Antibody substitutions at the surface of Peptidase M15A

The target is Peptidase M15A from Hyphomicrobiales, possibly a single domain of the full protein. The site spans loops, strands and helices, and mixes tryptophans and arginines with acidic residues.

Target sequence: MTLASAPGLARLAPNGLKVQRQTVDVACLKPELVTVLKTMERHFRRPVMVTSGYRSPSYNRKVNGARRSLHMICAAADIQIDGVSKWEIARFARSMPRRGGVGTYCHTTSVHVDVGPERDWNWRCKG

The binder is an antibody Fv with a heavy chain (HC) and a light chain (LC), starting from: VH: QVQLVQSGAEVKKPGASVKVSCKASGYTFLDYDIHWVRQAPGQGLEWMGYIYPLFSYAKYHQNFKDRVTMTRDTSISTAYMELSRLRSDDTAVYYCARNPSGGEYPLYFAYWGQGTTVTVSS VL: DIVMSQSPSSLSASVGDRVTITCKSSQSLYFSLLKKNYLAWYQQKPGKSPKLLIYWASTRASGVPDRFSGSGSGTDFTLTISSLQPEDFATYYCQQYYSLYTFGQGTKLEIK

Structure prediction before any mutation:
């Protein structure tokens, strides 16, 4: 059983964001991104849990992230919201004014949210 | 090679609905969004939205959200766009289109269907 | 939506001419992380679907002749055809893909 299955046990960062585990780094996240995530918390009336925040270049390669992923400049977060499907999360995030990129991944329940260009993707199950 | 082959021309009356099909081949249908773009006679191009076939997830441009439904049939690799409560200004050529790749930067439209002419007249 | 404005709406030219079509966006299309402008150009002949010519504002798509070139950055972009050929008489559209998708209204290029 992973700690992610016990949402009330997740850590709160100083910016008030819930993180999945101790190693998830949200300290550097750009204020614009934090605002987006907090807006999502208000909409769903549930904590947003960050499953990936800042990624070092080496870690980004390990997880097959894009070569110039916005995670590497504190401009993206992968998130989950307990009791809310990734498709519900993505639909709301994609409806927000002035939103950035929003992506889903076949093999995870997390949703990528960033403050880059407004773009959508839904990553395939293979490859 | 990636191919998008659309259904034939339609003539409809105001108030009716039209359903245009787009059959995909040459790639894994479930892996890529299918976009719909229309072009009224003598006019420019207008993006209507997309469907992600694996989960039947659709997003519509605000101008169409009340009247458009995008669906698919995964068994025949076919996407559909249905536009209801047709008006004369819905007369257009309707195209399906695909981005060059999936992933974090989907970009422009690299592949286009041949277009389906929909004429709405009394 | 980002508004795309093309100029001119139409023009007449002769085979061998150099022509220039401009496209202006209501917001910058430049993304500093990638150092790219999110702009494409399409060619469309009557009764046919659009064909991609240029992406990233200045990169020619595969199979597109050298006489087509794109330039510009931010909000102002240009498509240049250096020596018109008979097959180049068509309508040309710019498209932004920085914030979903919008197209310019088109520029019809006609033979003089």
């Amino acid at each position: 059983m992973t700690l992610a299955s016990a949402p009330g046990l997740a850590r709160l960062a100083p910016n008030g964001l819930k993180v999945q585990r101790q190693t998830v780094d949200v300290a550097c996240l750009k204020p614009e991104l934090v605002t987006v995530l907090k807006t999502m918390e208000r909409h769903f009336r549930r904590p947003v849990m960050v499953t990936s925040g800042y990624r070092s270049p080496s870690y980004n390669r390990k997880v097959n992230g894009a070569r110039r992923s916005l995670h590497m400049i504190c401009a993206a977060a992968d998130i989950q919201i307990d009791g809310v499907s990734k498709w519900e999360i993505a639909r709301f995030a994609r409806s927000m004014p002035r939103r950035g990129g929003v992506g889903t991944y076949c093999h995870t329940t997390s949703v990528h949210v960033d403050v880059g260009p407004e773009r959508d993707w839904n990553w395939r199950c293979k490859g | 090679q990636v191919q998008l082959v659309q259904s034939g021309a339609e003539v409809k009356k105001p108030g009716a609905s039209v359903k245009v099909s787009c059959k995909a081949s040459g790639y894994t249908f479930l892996d890529y969004d299918i976009h719909w773009v229309r072009q009224a006679p003598g006019q420019g191009l207008e993006w209507m939205g997309y469907i992600y076939p694996l989960f039947s997830y659709a997003k519509y441009h605000q101008n169409f959200k009340d009247r458009v439904t995008m669906t698919r049939d995964t068994s025949i690799s076919t996407a559909y766009m249905e536009l209801s409560r047709l008006r004369s200004d819905d007369t257009a050529v309707y195209y399906c289109a695909r981005n060059p790749s999936g992933g974090e930067y989907p970009l422009y439209f690299a592949y286009w269907g041949q277009g389906t002419t929909v004429t709405v007249s009394s | 939506d980002i508004v795309m404005s093309q100029s001119p709406s139409s023009l007449s030219a002769s085979v061998g001419d150099r022509v220039t079509i401009t496209c202006k966006s209501s917001q910058s299309l430049y993304f500093s992380l990638l150092k790219k402008n999110y702009l494409a150009w399409y060619q469309q002949k009557p009764g046919k679907s659009p064909k991609l010519l240029i992406y990233w504002a200045s990169t020619r798509a595969s199979g597109v002749p050298d006489r087509f070139s794109g330039s510009g950055s931010g909000t102002d972009f240009t498509l240049t055809i250096s020596s018109l050929q008979p097959e180049d008489f068509a309508t040309y559209y710019c498209q932004q893909y920085y914030s979903l998708y919008t197209f310019g209204q088109g520029t019809k290029l006609e033979i003089k």

Residues are numbered sequentially along each chain. All structures and outcomes here are computed, and none is measured in an experiment. At the start, the HC loops meet target Trp87, Arg94 and the stretch from Arg119 to Arg124, while the LC loops lie against target Arg68, Leu70 and Gly116 to Glu118. Each trial is compared with the parent, the best design up to that point.

Q: What does HC F55V, a smaller hydrophobic side chain in CDR-H2, do?

A: It is predicted to strengthen binding. HC Phe55 rests against target Trp87, and valine keeps that contact, so an aromatic ring appears unnecessary here. Valine may fit more comfortably beside the bulky indole, though the contacts alone do not explain the gain. The substitution is carried forward.

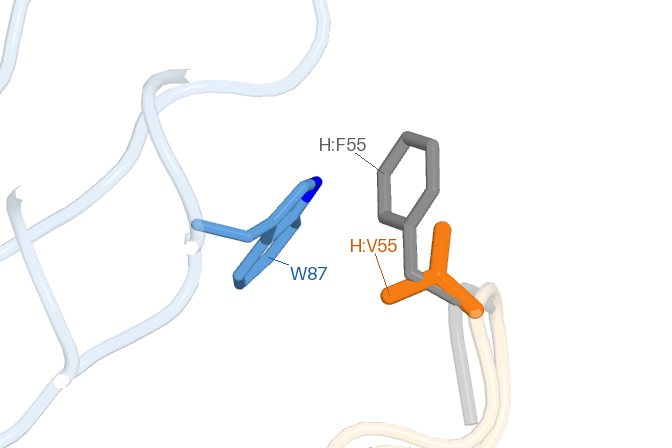
HC F55V beside target Trp87, with the old side chain in gray, the new one in orange and the target in blue. Each close-up shows one of several predicted models, with close polar atoms joined by dashes; only those that persist from model to model count as bonds in the text.

Q: What happens when HC G103L adds a side chain to CDR-H3?

A: The variant is predicted to bind far worse and is set aside. HC Gly103 only grazes target Trp121 and Trp123, and with leucine the antibody cannot be placed reliably. The loop may need the small size of glycine or its unusual backbone freedom.

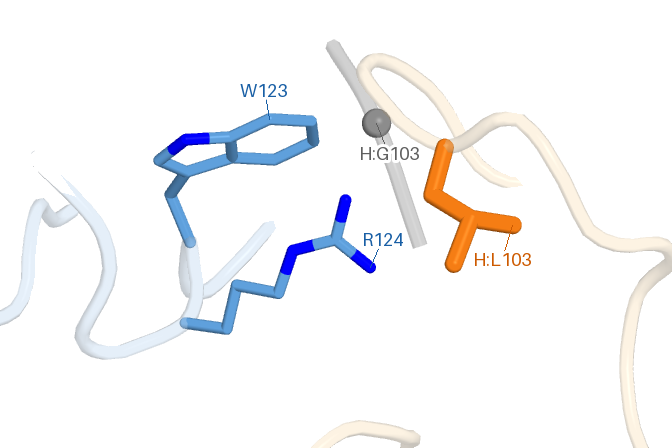
HC G103L laid onto the parent's pose, near target Trp123 and Arg124.

Q: How does LC L33W + L34D, a double substitution in CDR-L1, fare?

A: It scores far below the parent. LC Leu33 lies against target Arg68 and Leu70, and LC Leu34 also touches Arg68, but the variant has no dependable pose. Aspartate could in principle pair with arginine, yet this patch may prefer nonpolar packing, or tryptophan may be too large. The two effects cannot be separated.

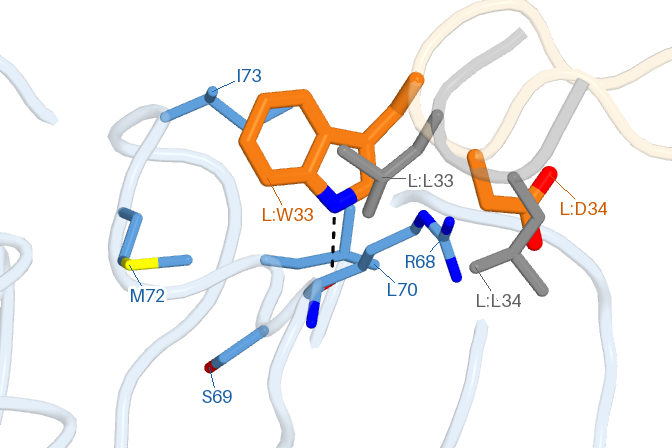
LC L33W + L34D with target Arg68, Ser69, Leu70, Met72 and Ile73.

Q: What is the effect of HC L30T in CDR-H1?

A: The modelled interaction gets stronger. Neither leucine nor threonine holds a steady contact with the target, so the contacts offer no explanation. A small polar residue may simply suit the loop better. The parent now carries HC L30T + F55V.

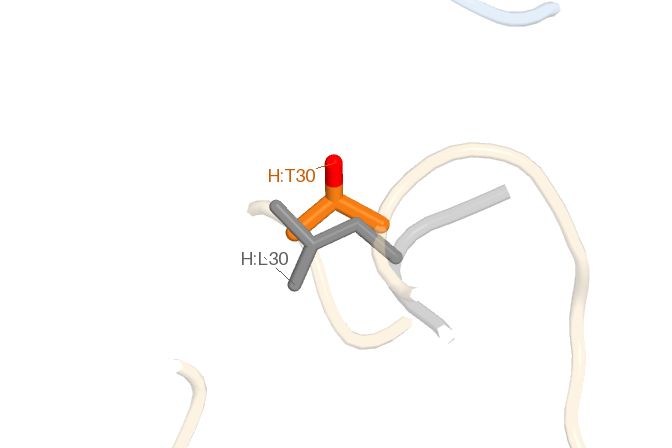
HC L30T, with no target residue close enough to be drawn.

Q: What follows from HC E104I, which swaps an acid for a hydrophobic residue in CDR-H3?

A: This is expected to be a far weaker binder and is not kept. In the parent, HC Glu104 sits against target Ala66 and Trp121, and its backbone hydrogen-bonds to target Arg119. The isoleucine variant finds no convincing placement. A branched, uncharged side chain may be a poor match for this spot beside an arginine.

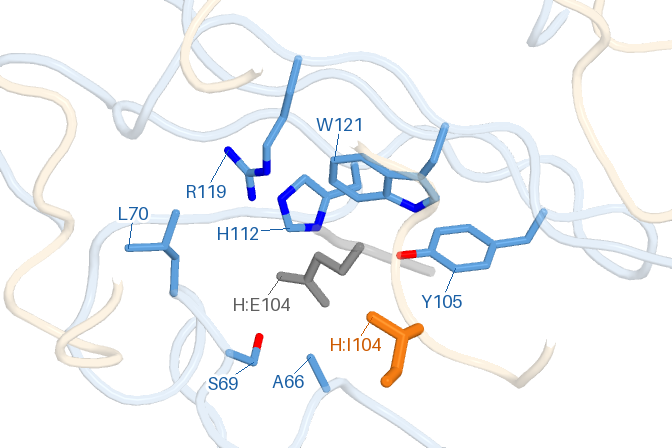
HC E104I laid onto the parent's pose, among target residues including Ala66, His112, Arg119 and Trp121.

Q: How does methionine do in CDR-H3, as HC G103M?

A: It is predicted to weaken binding greatly. Glycine's light touch on target Trp121 and Trp123 gives way to an uncertain pose. Since flexible methionine and branched leucine fare alike, the likely problem is added bulk or the loss of glycine itself.

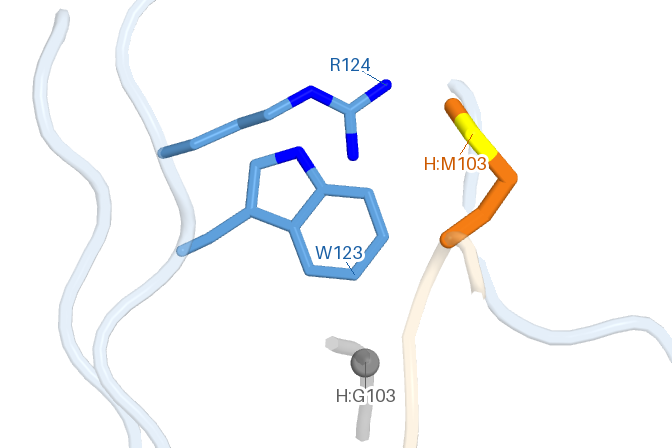
HC G103M laid onto the parent's pose, near target Trp123 and Arg124.

Q: What does HC Y50R, a positive charge in CDR-H2, do?

A: The modelled interaction gets much weaker. HC Tyr50 hydrogen-bonds to target Arg94 and Asp120 and also leans on the aspartate. No trustworthy pose emerges with arginine. It might have paired with Asp120, but repulsion from Arg94 and the loss of the ring plausibly outweigh that.

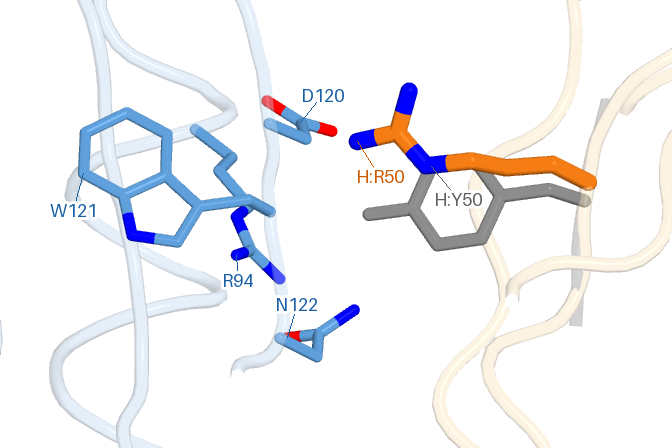
HC Y50R laid onto the parent's pose, with target Arg94, Asp120, Trp121 and Asn122.

Q: How does HC P106R in CDR-H3 compare with the parent?

A: It scores far below it. HC Pro106 nestles against target Arg119 and Trp121, whereas the variant's contacts cannot be assigned with confidence. Proline probably helps hold the loop's shape, and arginine would both release that restraint and bring a like charge toward Arg119.

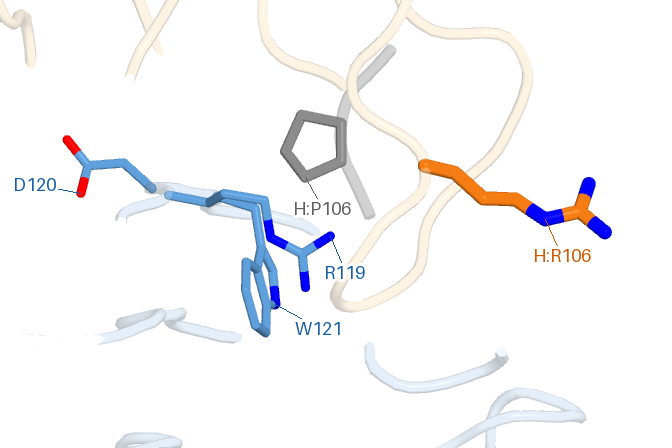
HC P106R with target Arg119, Asp120 and Trp121.

Q: What comes of HC Y52Q, an amide in place of a ring in CDR-H2?

A: The variant is predicted to bind much worse. HC Tyr52 presses against target Trp87 and Asn122, and glutamine leaves the complex poorly defined. This suggests that the position needs more nonpolar surface than glutamine supplies.

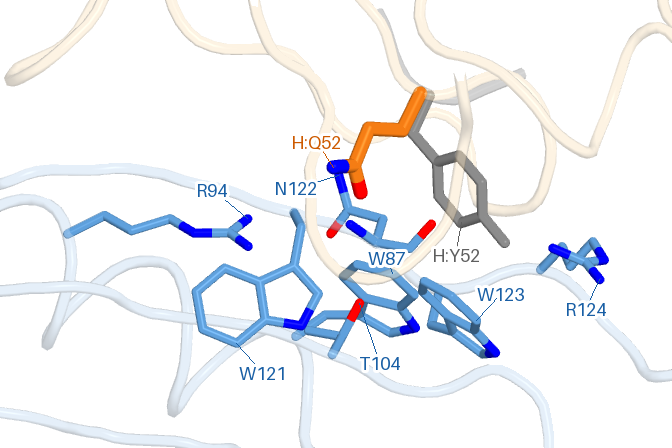
HC Y52Q laid onto the parent's pose, near target residues including Trp87, Trp121 and Asn122.

Q: What happens with HC L54F, a larger hydrophobic residue in CDR-H2?

A: It is predicted to weaken binding sharply. HC Leu54 touches target Cys106, and no reliable arrangement is found with phenylalanine. Both residues are nonpolar, so the size or flat shape of the ring is the likelier cause.

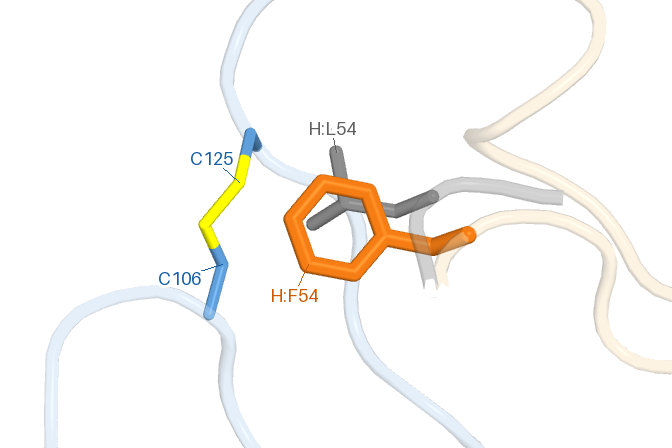
HC L54F with target Cys106 and Cys125.

Q: How does HC Y50I + Y52F, which replaces two CDR-H2 tyrosines, fare?

A: It is expected to be a much weaker binder, and the parent stays. HC Tyr50 hydrogen-bonds to target Arg94 and Asp120, and HC Tyr52 meets target Trp87 and Asn122. The variant's pose is uncertain. An isoleucine side chain cannot make those hydrogen bonds, which may matter, but neither substitution is tested alone.

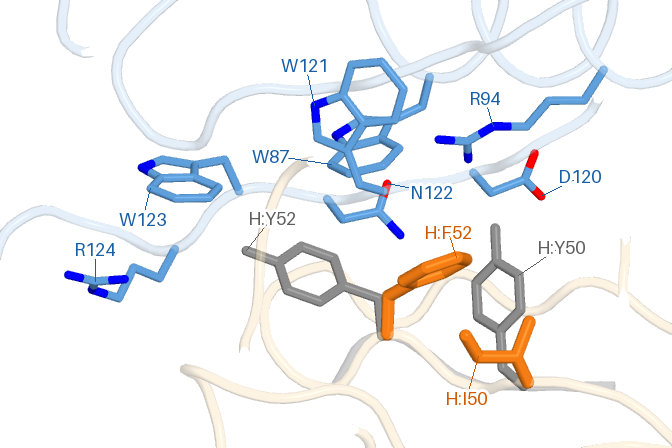
HC Y50I + Y52F laid onto the parent's pose, near target residues including Trp87, Arg94, Asp120 and Asn122.

Q: What does HC D33N + Y52L, spanning CDR-H1 and CDR-H2, do?

A: It is predicted to strengthen binding greatly, and both substitutions are carried forward. HC Asp33 hydrogen-bonds to target Asn122, whereas Asn33 bonds to the backbone of target Asp120. HC Leu52 lies on target Asp120 and Trp121, where tyrosine meets Trp87 and Asn122.

The pose also shifts. HC Thr28 now touches target Cys125, HC Asp31 touches target Trp123, and the backbone of HC Thr30 hydrogen-bonds to target Asn122. In exchange, HC Tyr50 loses its bond to target Arg94, HC Leu54 leaves target Cys106, and HC Tyr57 leaves target Trp87. A neutral amide and a smaller hydrophobic residue may let the loops settle along the strand carrying Asp120, but the credit belongs to the pair.

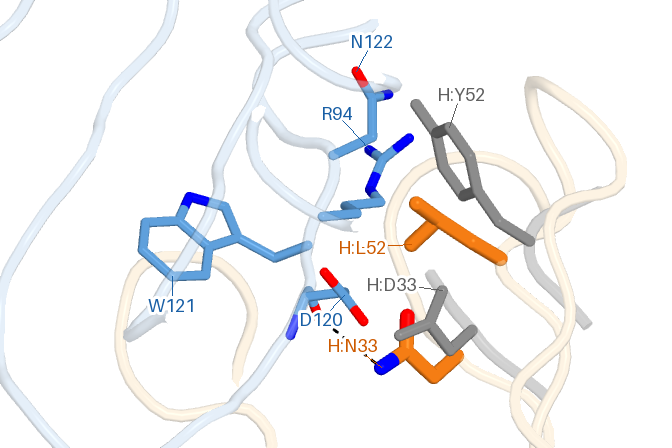
HC D33N + Y52L, with the old binder laid onto the new pose beside target Arg94, Asp120, Trp121 and Asn122.

Q: What is the effect of an aromatic ring in CDR-H1, as HC N33F?

A: The variant scores far below the new parent. HC Asn33 hydrogen-bonds to the backbone of target Asp120, and with phenylalanine there is no credible pose. The ring cannot supply that bond and probably crowds the strand.

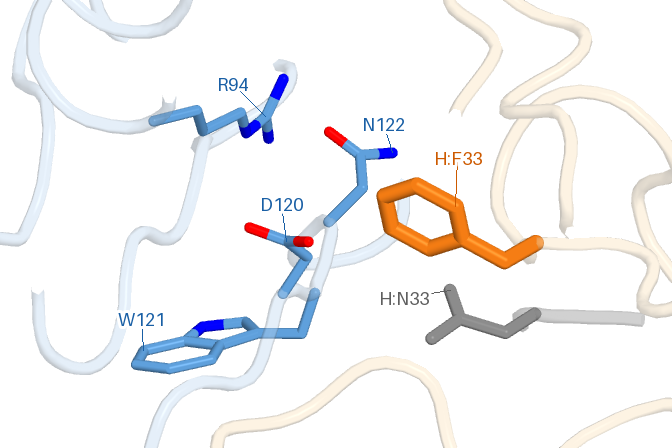
HC N33F with target Arg94, Asp120, Trp121 and Asn122.

Q: What happens when HC Y57V + E104P alters CDR-H2 and CDR-H3 together?

A: The modelled interaction gets far weaker. HC Val57 still touches target Arg94 but lacks tyrosine's hydrogen bond to target Arg99. HC Pro104 keeps the backbone bond to target Arg119 and the packing with Ala66 and Trp121, and adds Trp123. However, it gives up glutamate's salt bridge to target Arg119, its hydrogen bonds to Ser69 and the Leu70 backbone, and its contact with His112.

Elsewhere, HC Thr28, Tyr32 and Tyr105 lose contacts, while HC Leu54 gains one with target Cys125. The lost polar bonds plausibly outweigh any relief from removing an acid near target Asp114, though each substitution's share is unknown.

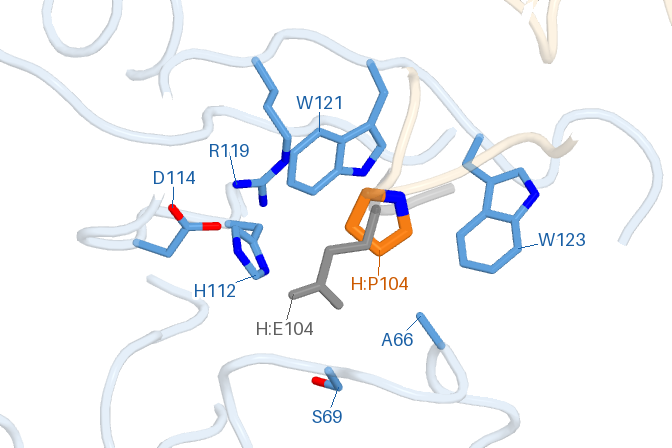
HC E104P among target residues including Ser69, His112, Asp114, Arg119 and Trp121.

Q: How does HC Y57S, a small polar residue in CDR-H2, do?

A: It is predicted to bind worse. HC Tyr57 lies along target Arg94 and hydrogen-bonds to target Arg99, while serine makes no lasting contact, presumably because its hydroxyl cannot reach. HC Leu54 picks up target Cys125, but HC Thr30 loses its bond to target Asn122 and HC Leu52 parts from target Trp121. Tyrosine stays.

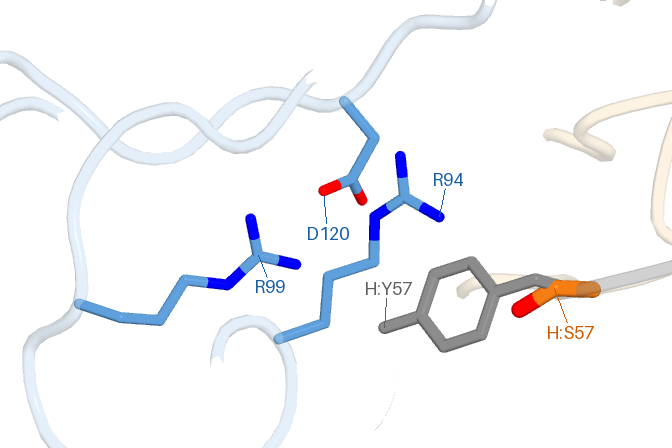
HC Y57S with target Arg94, Arg99 and Asp120.

Q: What comes of HC L54T, which brings a hydroxyl into CDR-H2?

A: It scores about level with the parent and is not adopted. In this pose HC Leu54 contacts target Trp87 and Asn122. Threonine keeps both and adds a hydrogen bond to Asn122, whose value may be offset by the cost of taking a hydroxyl out of water.

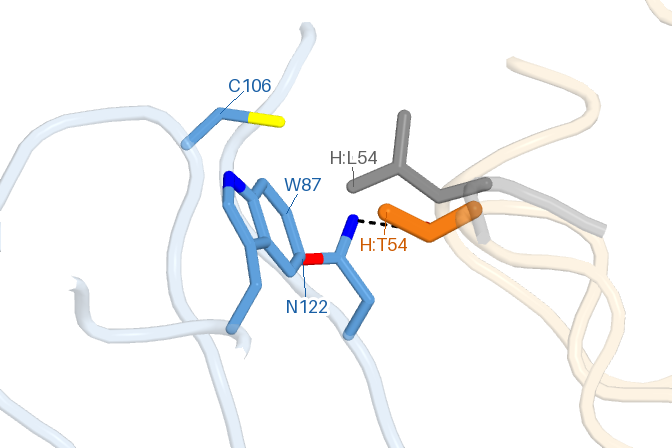
HC L54T with target Trp87, Cys106 and Asn122.

Q: What does LC L33D, an acid in CDR-L1, do?

A: Predicted binding is essentially unchanged, so leucine stays. LC Leu33 only brushes target Lys30, Ile73 and Ala75, whereas aspartate forms a salt bridge with Lys30 and rests on Ile73. Salt bridges at the rim of an interface often add little because water competes for the charges, which may apply here.

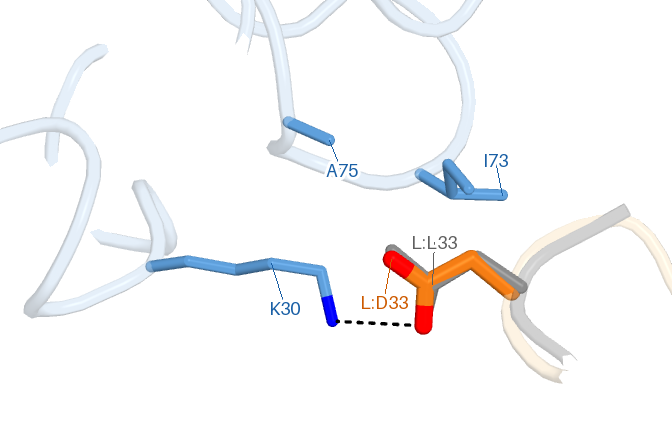
LC L33D with target Lys30, Ile73 and Ala75.

The best design overall carries HC L30T + D33N + Y52L + F55V and is predicted to bind far better than the start, with a confidently modelled interface.

Its sequence: VH: QVQLVQSGAEVKKPGASVKVSCKASGYTFTDYNIHWVRQAPGQGLEWMGYILPLVSYAKYHQNFKDRVTMTRDTSISTAYMELSRLRSDDTAVYYCARNPSGGEYPLYFAYWGQGTTVTVSS VL: DIVMSQSPSSLSASVGDRVTITCKSSQSLYFSLLKKNYLAWYQQKPGKSPKLLIYWASTRASGVPDRFSGSGSGTDFTLTISSLQPEDFATYYCQQYYSLYTFGQGTKLEIK

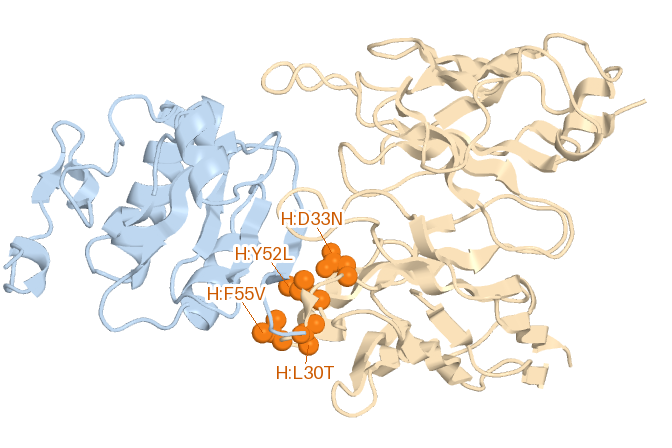
The whole final complex, with the target in pale blue, the binder in pale orange and the side chains that differ from the start as orange spheres.

The predictions favor a binder whose HC loops follow the target from Arg119 to Cys125. HC Asn33 and Leu52 are favored as a pair, an amide for the backbone of target Asp120 and a medium hydrophobic residue against Asp120 and Trp121. Tyrosine suits HC positions 50 and 57, where it both packs and hydrogen-bonds. In CDR-H3, the preference is for glycine at 103, glutamate at 104 to engage target Arg119 and Ser69, and proline at 106 against target Arg119 and Trp121. Compact side chains at HC 54 and 55 suit target Trp87, and threonine is preferred to leucine at HC 30. The LC adds packing, with Phe31, Tyr38 and Tyr98 on target Pro117 and Leu34 on target Arg68 and Leu70.

The predictions disfavor added bulk at HC 33, 54 and 103, arginine at HC 50 or 106 near the target's own arginines, glutamine at HC 52, serine at HC 57, isoleucine at HC 104, and the LC L33W + L34D pair. An extra polar contact at HC 54 or LC 33 is tolerated but brings no clear predicted gain.